Editing a minibinder against the arginine repressor

The target was the arginine repressor: MRKADRHLLIKQIIEEFPIRTQEDLLTRLGDYQVTATQATISRDIRDLKIVKVPDADGLPRFVLFHGEDDDETKNEEEQRLIRMIEEIVLKVERVHFLTIIGTLPDNAHLFASILDDIKPPHMLSTIAGFDTVIVLSESEEDAKKIELYFKEHLLH

The starting binder was: DDDDDDLDIEVYEDKKGKVTVDVWVNDYLYVYDFDNSEEAEKLIEFYLSKYSGFKNIKVEYFKVPQ

All structures and effects on binding here were predicted by computer from the modelled interface, and none was measured.

The first round, Tyr28Asn/Tyr30Leu/Tyr32Leu, was predicted to impair binding, leaving no dependable pose. Binder Tyr28 had rested on target Val51 and Arg80, Tyr30 on a patch including Met84, Glu87 and Ile88, and Tyr32 on Leu104 and Pro105. The smaller replacements probably covered these surfaces less well.

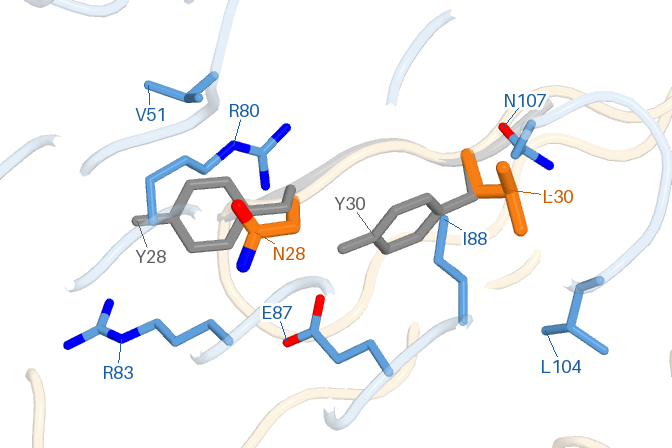
Tyr30Leu and Tyr28Asn overlaid on the earlier pose near target Val51, Arg80 and Glu87, with old side chains gray, new ones orange and target residues blue. Here and below, any dashes link polar atoms that lie close in one sampled model; the discussion ignores those that don't recur across predictions.

Asp3Tyr/Tyr30Phe left predicted affinity about the same. Binder position 3 made no lasting contact either way. Phe30 gave up a hydrogen bond to target Glu87 but kept the ring's packing, while binder Tyr47 and Lys50 made new polar contacts with that glutamate. The hydroxyl seemed dispensable.

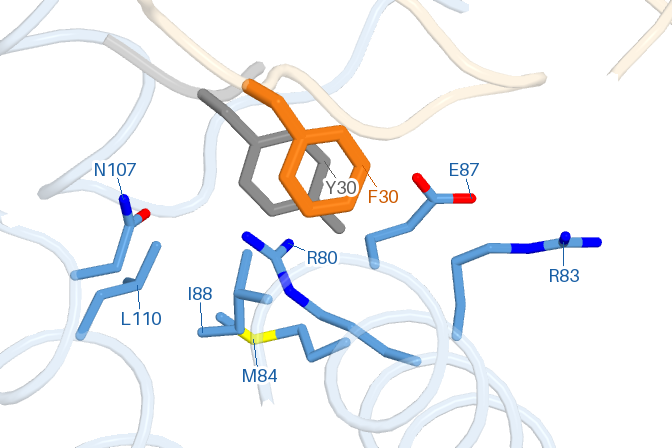
Tyr30Phe beside target Met84, Glu87 and Ile88.

With Tyr32Ile/Phe46Lys/Val64Leu, the modelled interaction got weaker and the pose became uncertain. Binder Tyr32 and Phe46 had both leaned on target Leu104, and Val64 on Gln38. Removing aromatic rings and putting a charge beside a leucine may have been the cost.

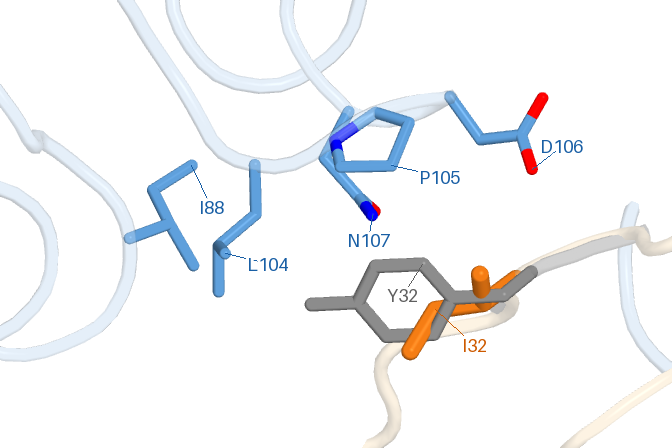
Tyr32Ile overlaid on the earlier pose near target Leu104 and Pro105.

Trp24Phe/Asp33Lys was computed to be unfavorable, with no reliable placement. Binder Trp24 had spanned target Ile45, Val51, Lys52 and Phe62, a lot for a smaller ring to cover. Asp33 had formed a salt bridge with target Arg43, which lysine would repel, although the aspartate also sat near the like-charged target Asp106.

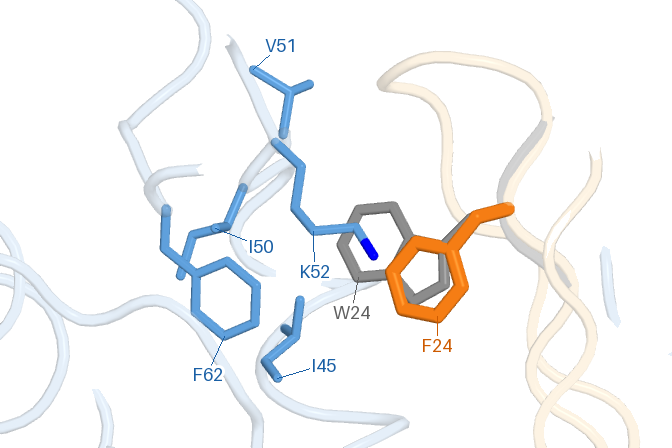
Trp24Phe overlaid on the earlier pose near target Ile45, Val51 and Phe62.

Asp4Tyr/Asp27Pro was predicted to boost binding greatly and became the running best. Binder Asp4 had made no stable contact, whereas Tyr4 lay against target Lys52, Val53, Pro54 and Pro60 and hydrogen bonded to the Lys52 backbone. Tyrosine suits such a surface, offering a flat nonpolar face and a polar tip. Pro27 kept its own backbone bond to Lys52 and may have stiffened the loop, so the credit could be shared.

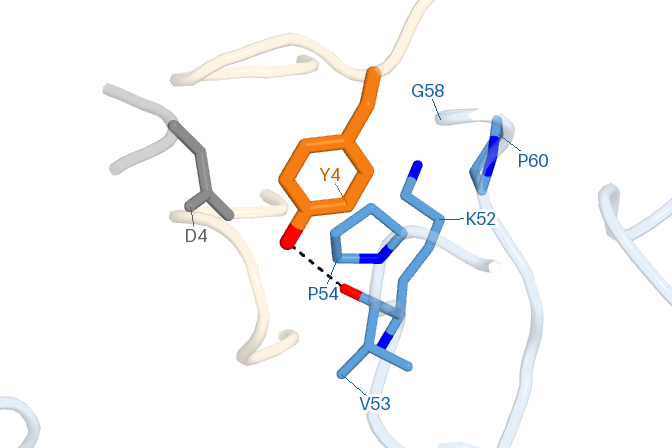
Asp4Tyr by target Lys52, Val53, Pro54 and Pro60, with the old binder overlaid on the new pose.

Predicted affinity was far lower with Asp22Leu/Asp33Ser, and the binder found no convincing pose. Its Asp22 had hydrogen bonded to target Ser42, which a leucine side chain cannot do, and serine lacked the charge that paired Asp33 with target Arg43.

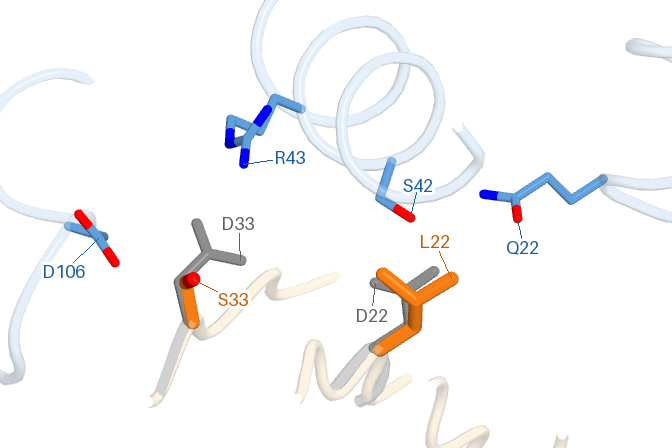
Asp22Leu and Asp33Ser overlaid on the earlier pose near target Ser42 and Arg43.

Asn26Leu/Pro27Ile made the modelled interaction much weaker, again without a trustworthy pose. Binder Asn26 had only grazed target Lys52 and Arg83, and Pro27 had bonded through its backbone. Asparagine and proline both suit tight turns, so the replacements perhaps distorted the loop.

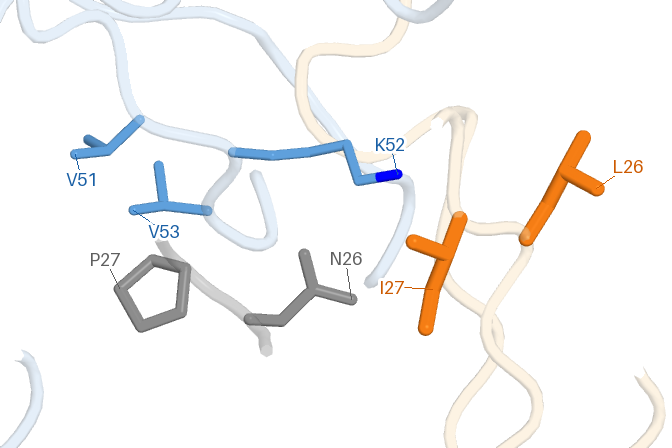
Pro27Ile and Asn26Leu overlaid on the earlier pose near target Val51, Lys52 and Val53.

Next came Asp8Glu/Tyr28Asp, predicted to diminish binding sharply. Binder Glu8 kept the salt bridge to target Lys52. Asp28 traded packing on target Val51, Arg80 and Arg83 for salt bridges with those arginines, and binder Tyr4 lost its hold on Lys52 and Val53. Exposed charge pairs apparently could not make up for the lost packing.

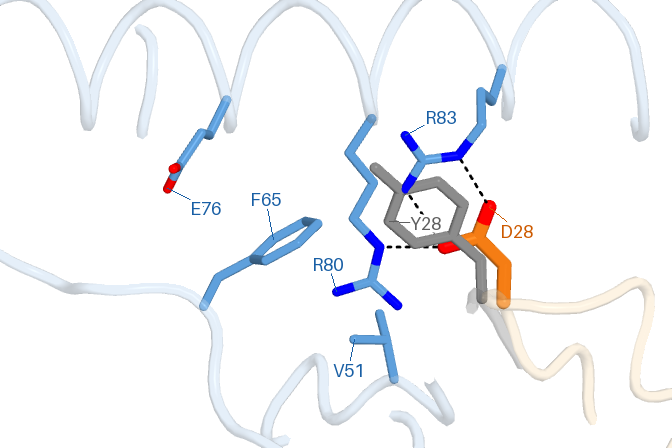
Tyr28Asp beside target Val51, Arg80 and Arg83.

Val31Ala/Tyr51Gln was computed to be highly unfavorable and left the pose in doubt. Binder Val31 had sat against target Ser42 and Arg46, while Tyr51 had both packed and hydrogen bonded with Glu87. Each replacement offered less nonpolar surface, and either could have been responsible.

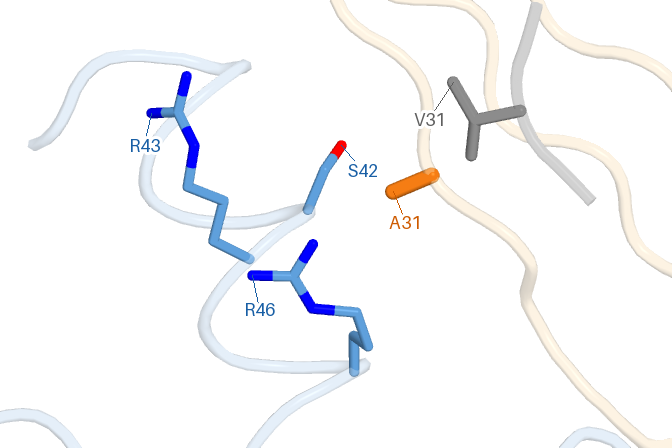
Val31Ala beside target Ser42, Arg43 and Arg46.

For Leu29Tyr/Lys50Met, predicted affinity was much lower and no credible pose emerged. Binder Leu29 had touched target Ile45 and Arg46, where a tyrosine hydroxyl might fit poorly. Methionine could reproduce neither Lys50's hydrogen bond to the backbone of target Glu86 nor its salt bridge with Glu87.

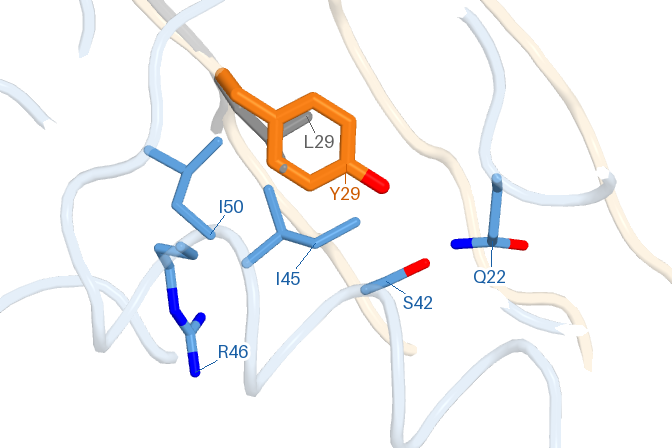
Leu29Tyr overlaid on the earlier pose near target Ser42, Ile45 and Arg46.

Asp2Tyr/Lys15Glu/Thr20Leu was predicted to improve binding and took over as the running best. Binder Leu20 reached target Ser42 as well as Ala39, which threonine had already touched. Neither Tyr2 nor Glu15 held a consistent contact, though binder Tyr30 and Tyr32 recovered some earlier ones. The longer nonpolar side chain at position 20 plausibly helped, but was not tested alone.

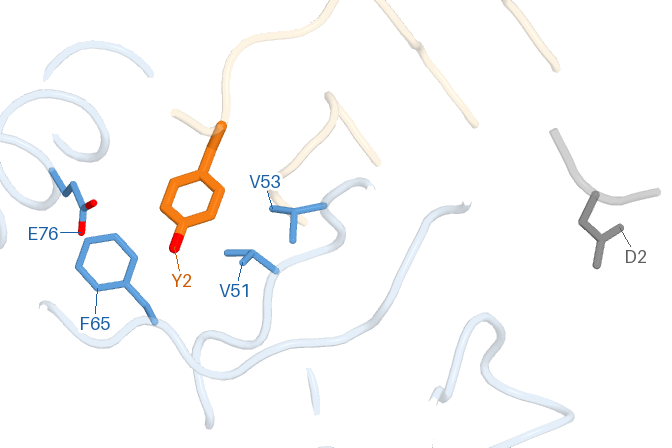
Asp2Tyr with target Val51, Val53 and Phe65, the old binder overlaid on the new pose.

The modelled interaction got far weaker with Leu29Phe/Tyr47Lys. Binder Phe29 extended leucine's contact with target Ile45 to Ser42 and Arg46, but Lys47 abandoned the tyrosine's packing on target Leu104. The pose moved, and binder Tyr30 lost its bond to Glu87 and its contact with Ile88. The missing ring at position 47 seemed the likelier cause.

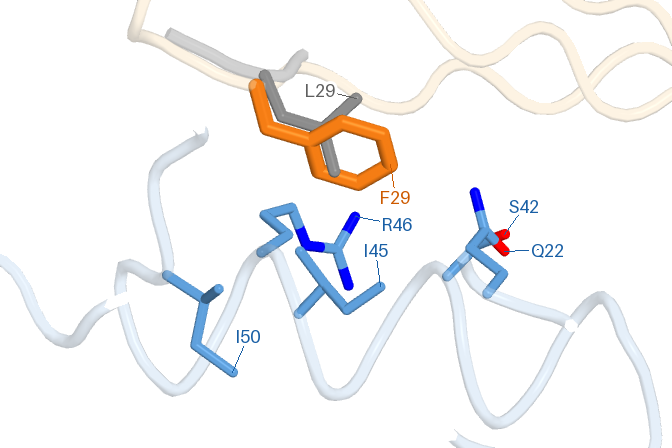
Leu29Phe by target Ser42, Ile45 and Arg46, with the old binder overlaid on the new pose.

Val25Trp/Leu43Gln was predicted to impair binding severely. Binder Val25 had touched target Glu87, but tryptophan found no lasting partner, and the binder shifted, taking its Tyr30 off Glu87. Position 43 was out of contact before and after, so any harm from glutamine may have come through the binder's own fold.

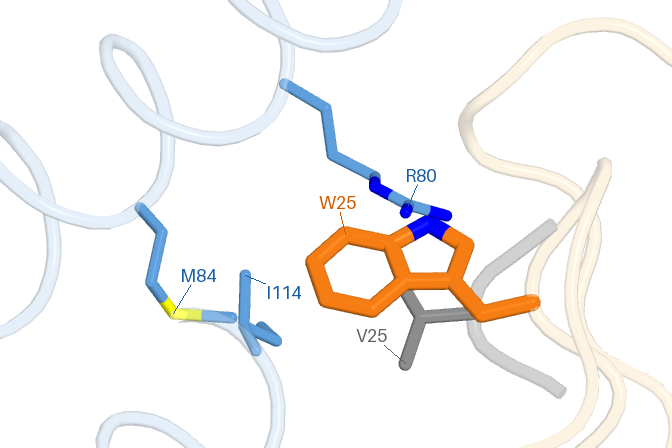
Val25Trp with target Arg80, Met84 and Ile114, the old binder overlaid on the new pose.

Asp8Glu/Leu29Phe made little difference to predicted binding. Binder Glu8 still paired with target Lys52, and Phe29 again covered Ser42, Ile45 and Arg46. Both edits looked tolerable, pointing to Tyr28Asp and Tyr47Lys as the trouble in their earlier pairings.

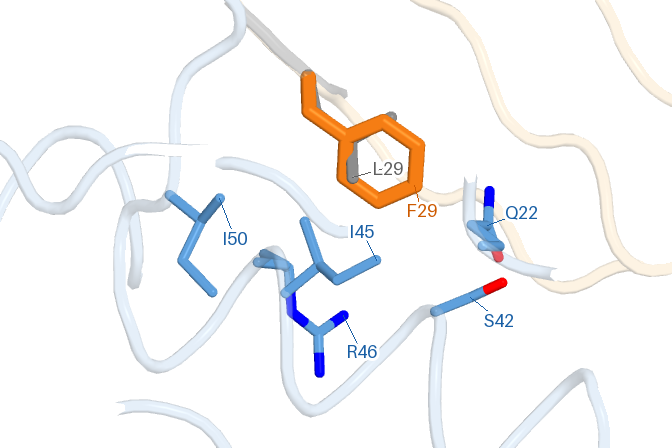
Leu29Phe beside target Ser42, Ile45 and Arg46.

Leu43Ile/Lys50Gly brought a large drop in predicted affinity. Binder position 43 remained away from the target, while glycine lost Lys50's hydrogen bond to the target Glu86 backbone. The pose shifted and binder Tyr28 left target Arg80 and Arg83. Glycine may also have loosened the binder's helix.

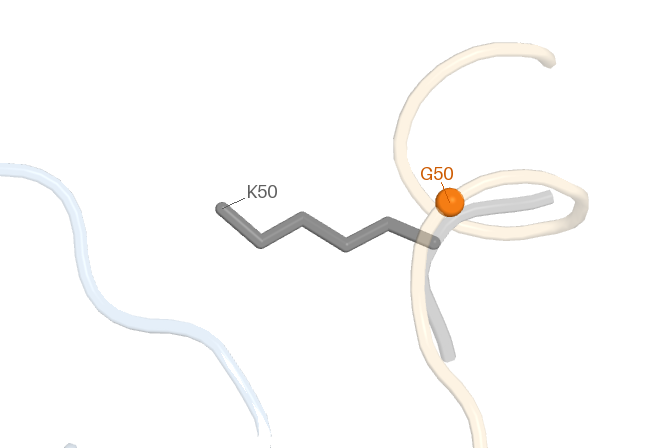
Lys50Gly, with the old binder overlaid on the new pose and no target residue close enough to draw.

With Asp5Asn/Leu29Phe, the modelled interaction got stronger, giving a new running best. Binder Phe29 made the same broader contact around target Ile45, Leu20 reached Gln38, and Tyr51 regained a hydrogen bond to Glu87. Position 5 stayed clear of the target. Since Phe29 had brought no gain alongside Glu8, removing a charge from the binder's acidic tail may have mattered, but the contacts did not settle it.

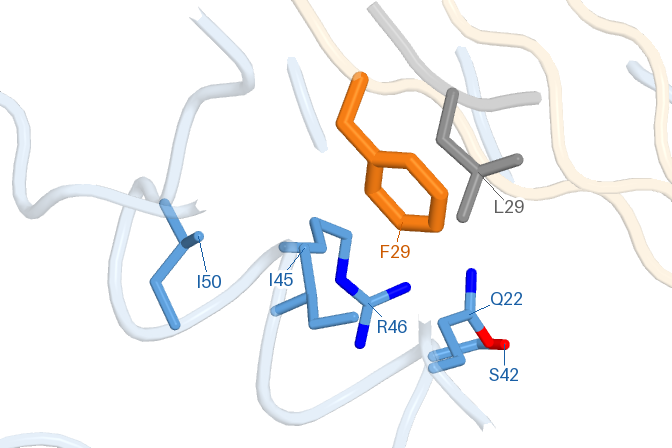
Leu29Phe among target Ser42, Ile45, Arg46 and Ile50.

Leu20Gln/Tyr28Leu was computed to be roughly neutral. Binder Gln20 kept target Ala39 and exchanged packing on Gln38 for a hydrogen bond to Ser42. Leu28 left target Val51 but lay along Arg80 and Arg83, suggesting that nonpolar bulk could serve there without a ring.

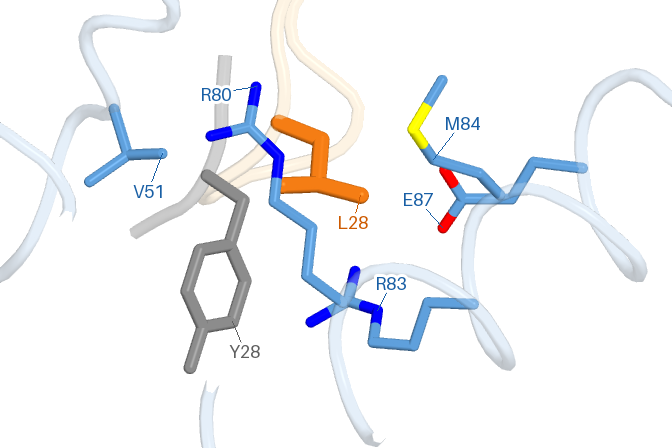
Tyr28Leu beside target Val51, Arg80 and Arg83.

Asn26Glu/Phe34Leu/Leu43Phe was predicted to diminish binding heavily. Binder Glu26, like the asparagine, only brushed the target, and position 34 touched it in neither form. Phe43 lost the contact Leu43 had by then made with target Leu104. Binder Tyr2 also left target Arg20 and Thr21, and Tyr4 lost its bond to Lys52, perhaps reflecting an altered loop or core.

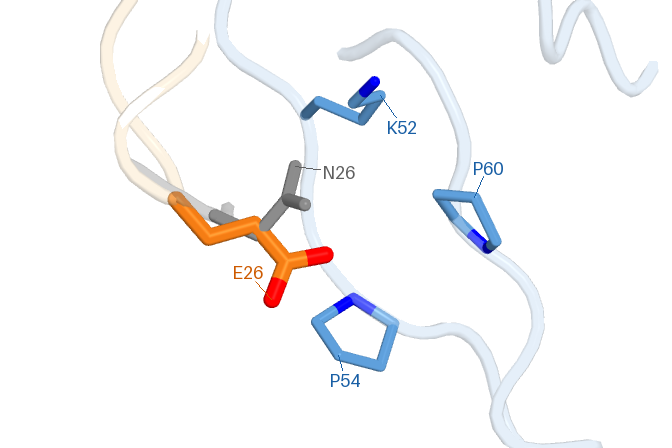
Asn26Glu near target Lys52, Pro54 and Pro60.

Predicted affinity was lower for Tyr4Pro/Asp8Glu/Pro27Met. Binder Glu8 kept its salt bridge, and Met27 kept the backbone bond while adding packing on target Val51 and Phe65. Pro4, however, retained only target Pro54. Binder Tyr2 moved over to Lys52 and Val53 at the expense of Arg20 and Thr21, hinting that this site favored a tyrosine.

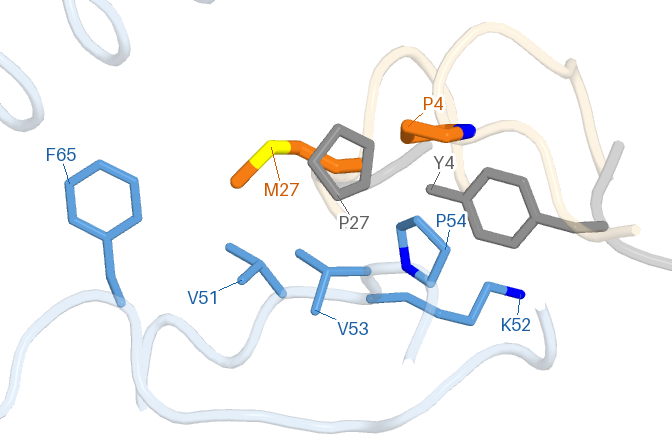
Tyr4Pro and Pro27Met by target Val51, Lys52, Pro54 and Phe65, with the old binder overlaid on the new pose.

The best design overall carried Asp2Tyr/Asp4Tyr/Asp5Asn/Lys15Glu/Thr20Leu/Asp27Pro/Leu29Phe. Its interface was modelled with confidence, and its predicted binding was far stronger than at the start.

Its sequence was: DYDYNDLDIEVYEDEKGKVLVDVWVNPYFYVYDFDNSEEAEKLIEFYLSKYSGFKNIKVEYFKVPQ

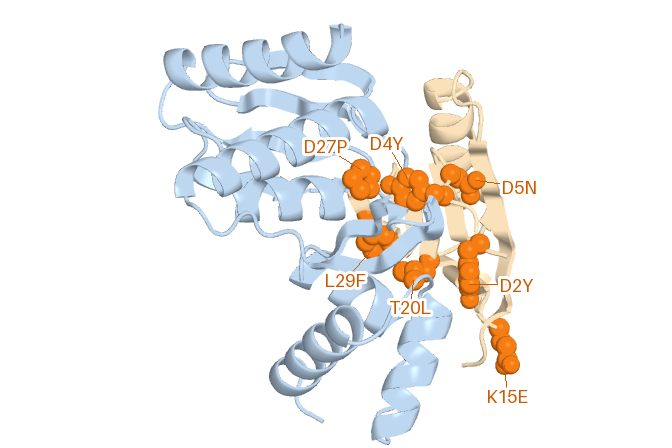
The final complex, target pale blue and binder pale orange, with side chains that differ from the start as orange spheres.

The predictions favored aromatic cover of the target's strands, with binder Tyr4 on Lys52 through Pro54 and Trp24 on Val51 and Phe62. Against the target's helices, they favored phenylalanine or leucine at binder position 29 by Ile45, Val31 by Arg46, tyrosine or leucine at 28 by Arg83, and a ring at 30 on Met84 and Glu87. Position 20 accepted leucine or glutamine.

The preferred polar partners were an acid at binder position 8 for target Lys52, Asp22 for Ser42, Asp33 for Arg43, and Lys50 for the Glu86 backbone, with binder Tyr47 and Tyr51 around Glu87. Though the evidence came from combined edits, the predictions argued against trading packed rings for charges, removing those polar partners, adding bulk at binder position 25, or disturbing the binder's Asn26 and Pro27 turn and its Leu43.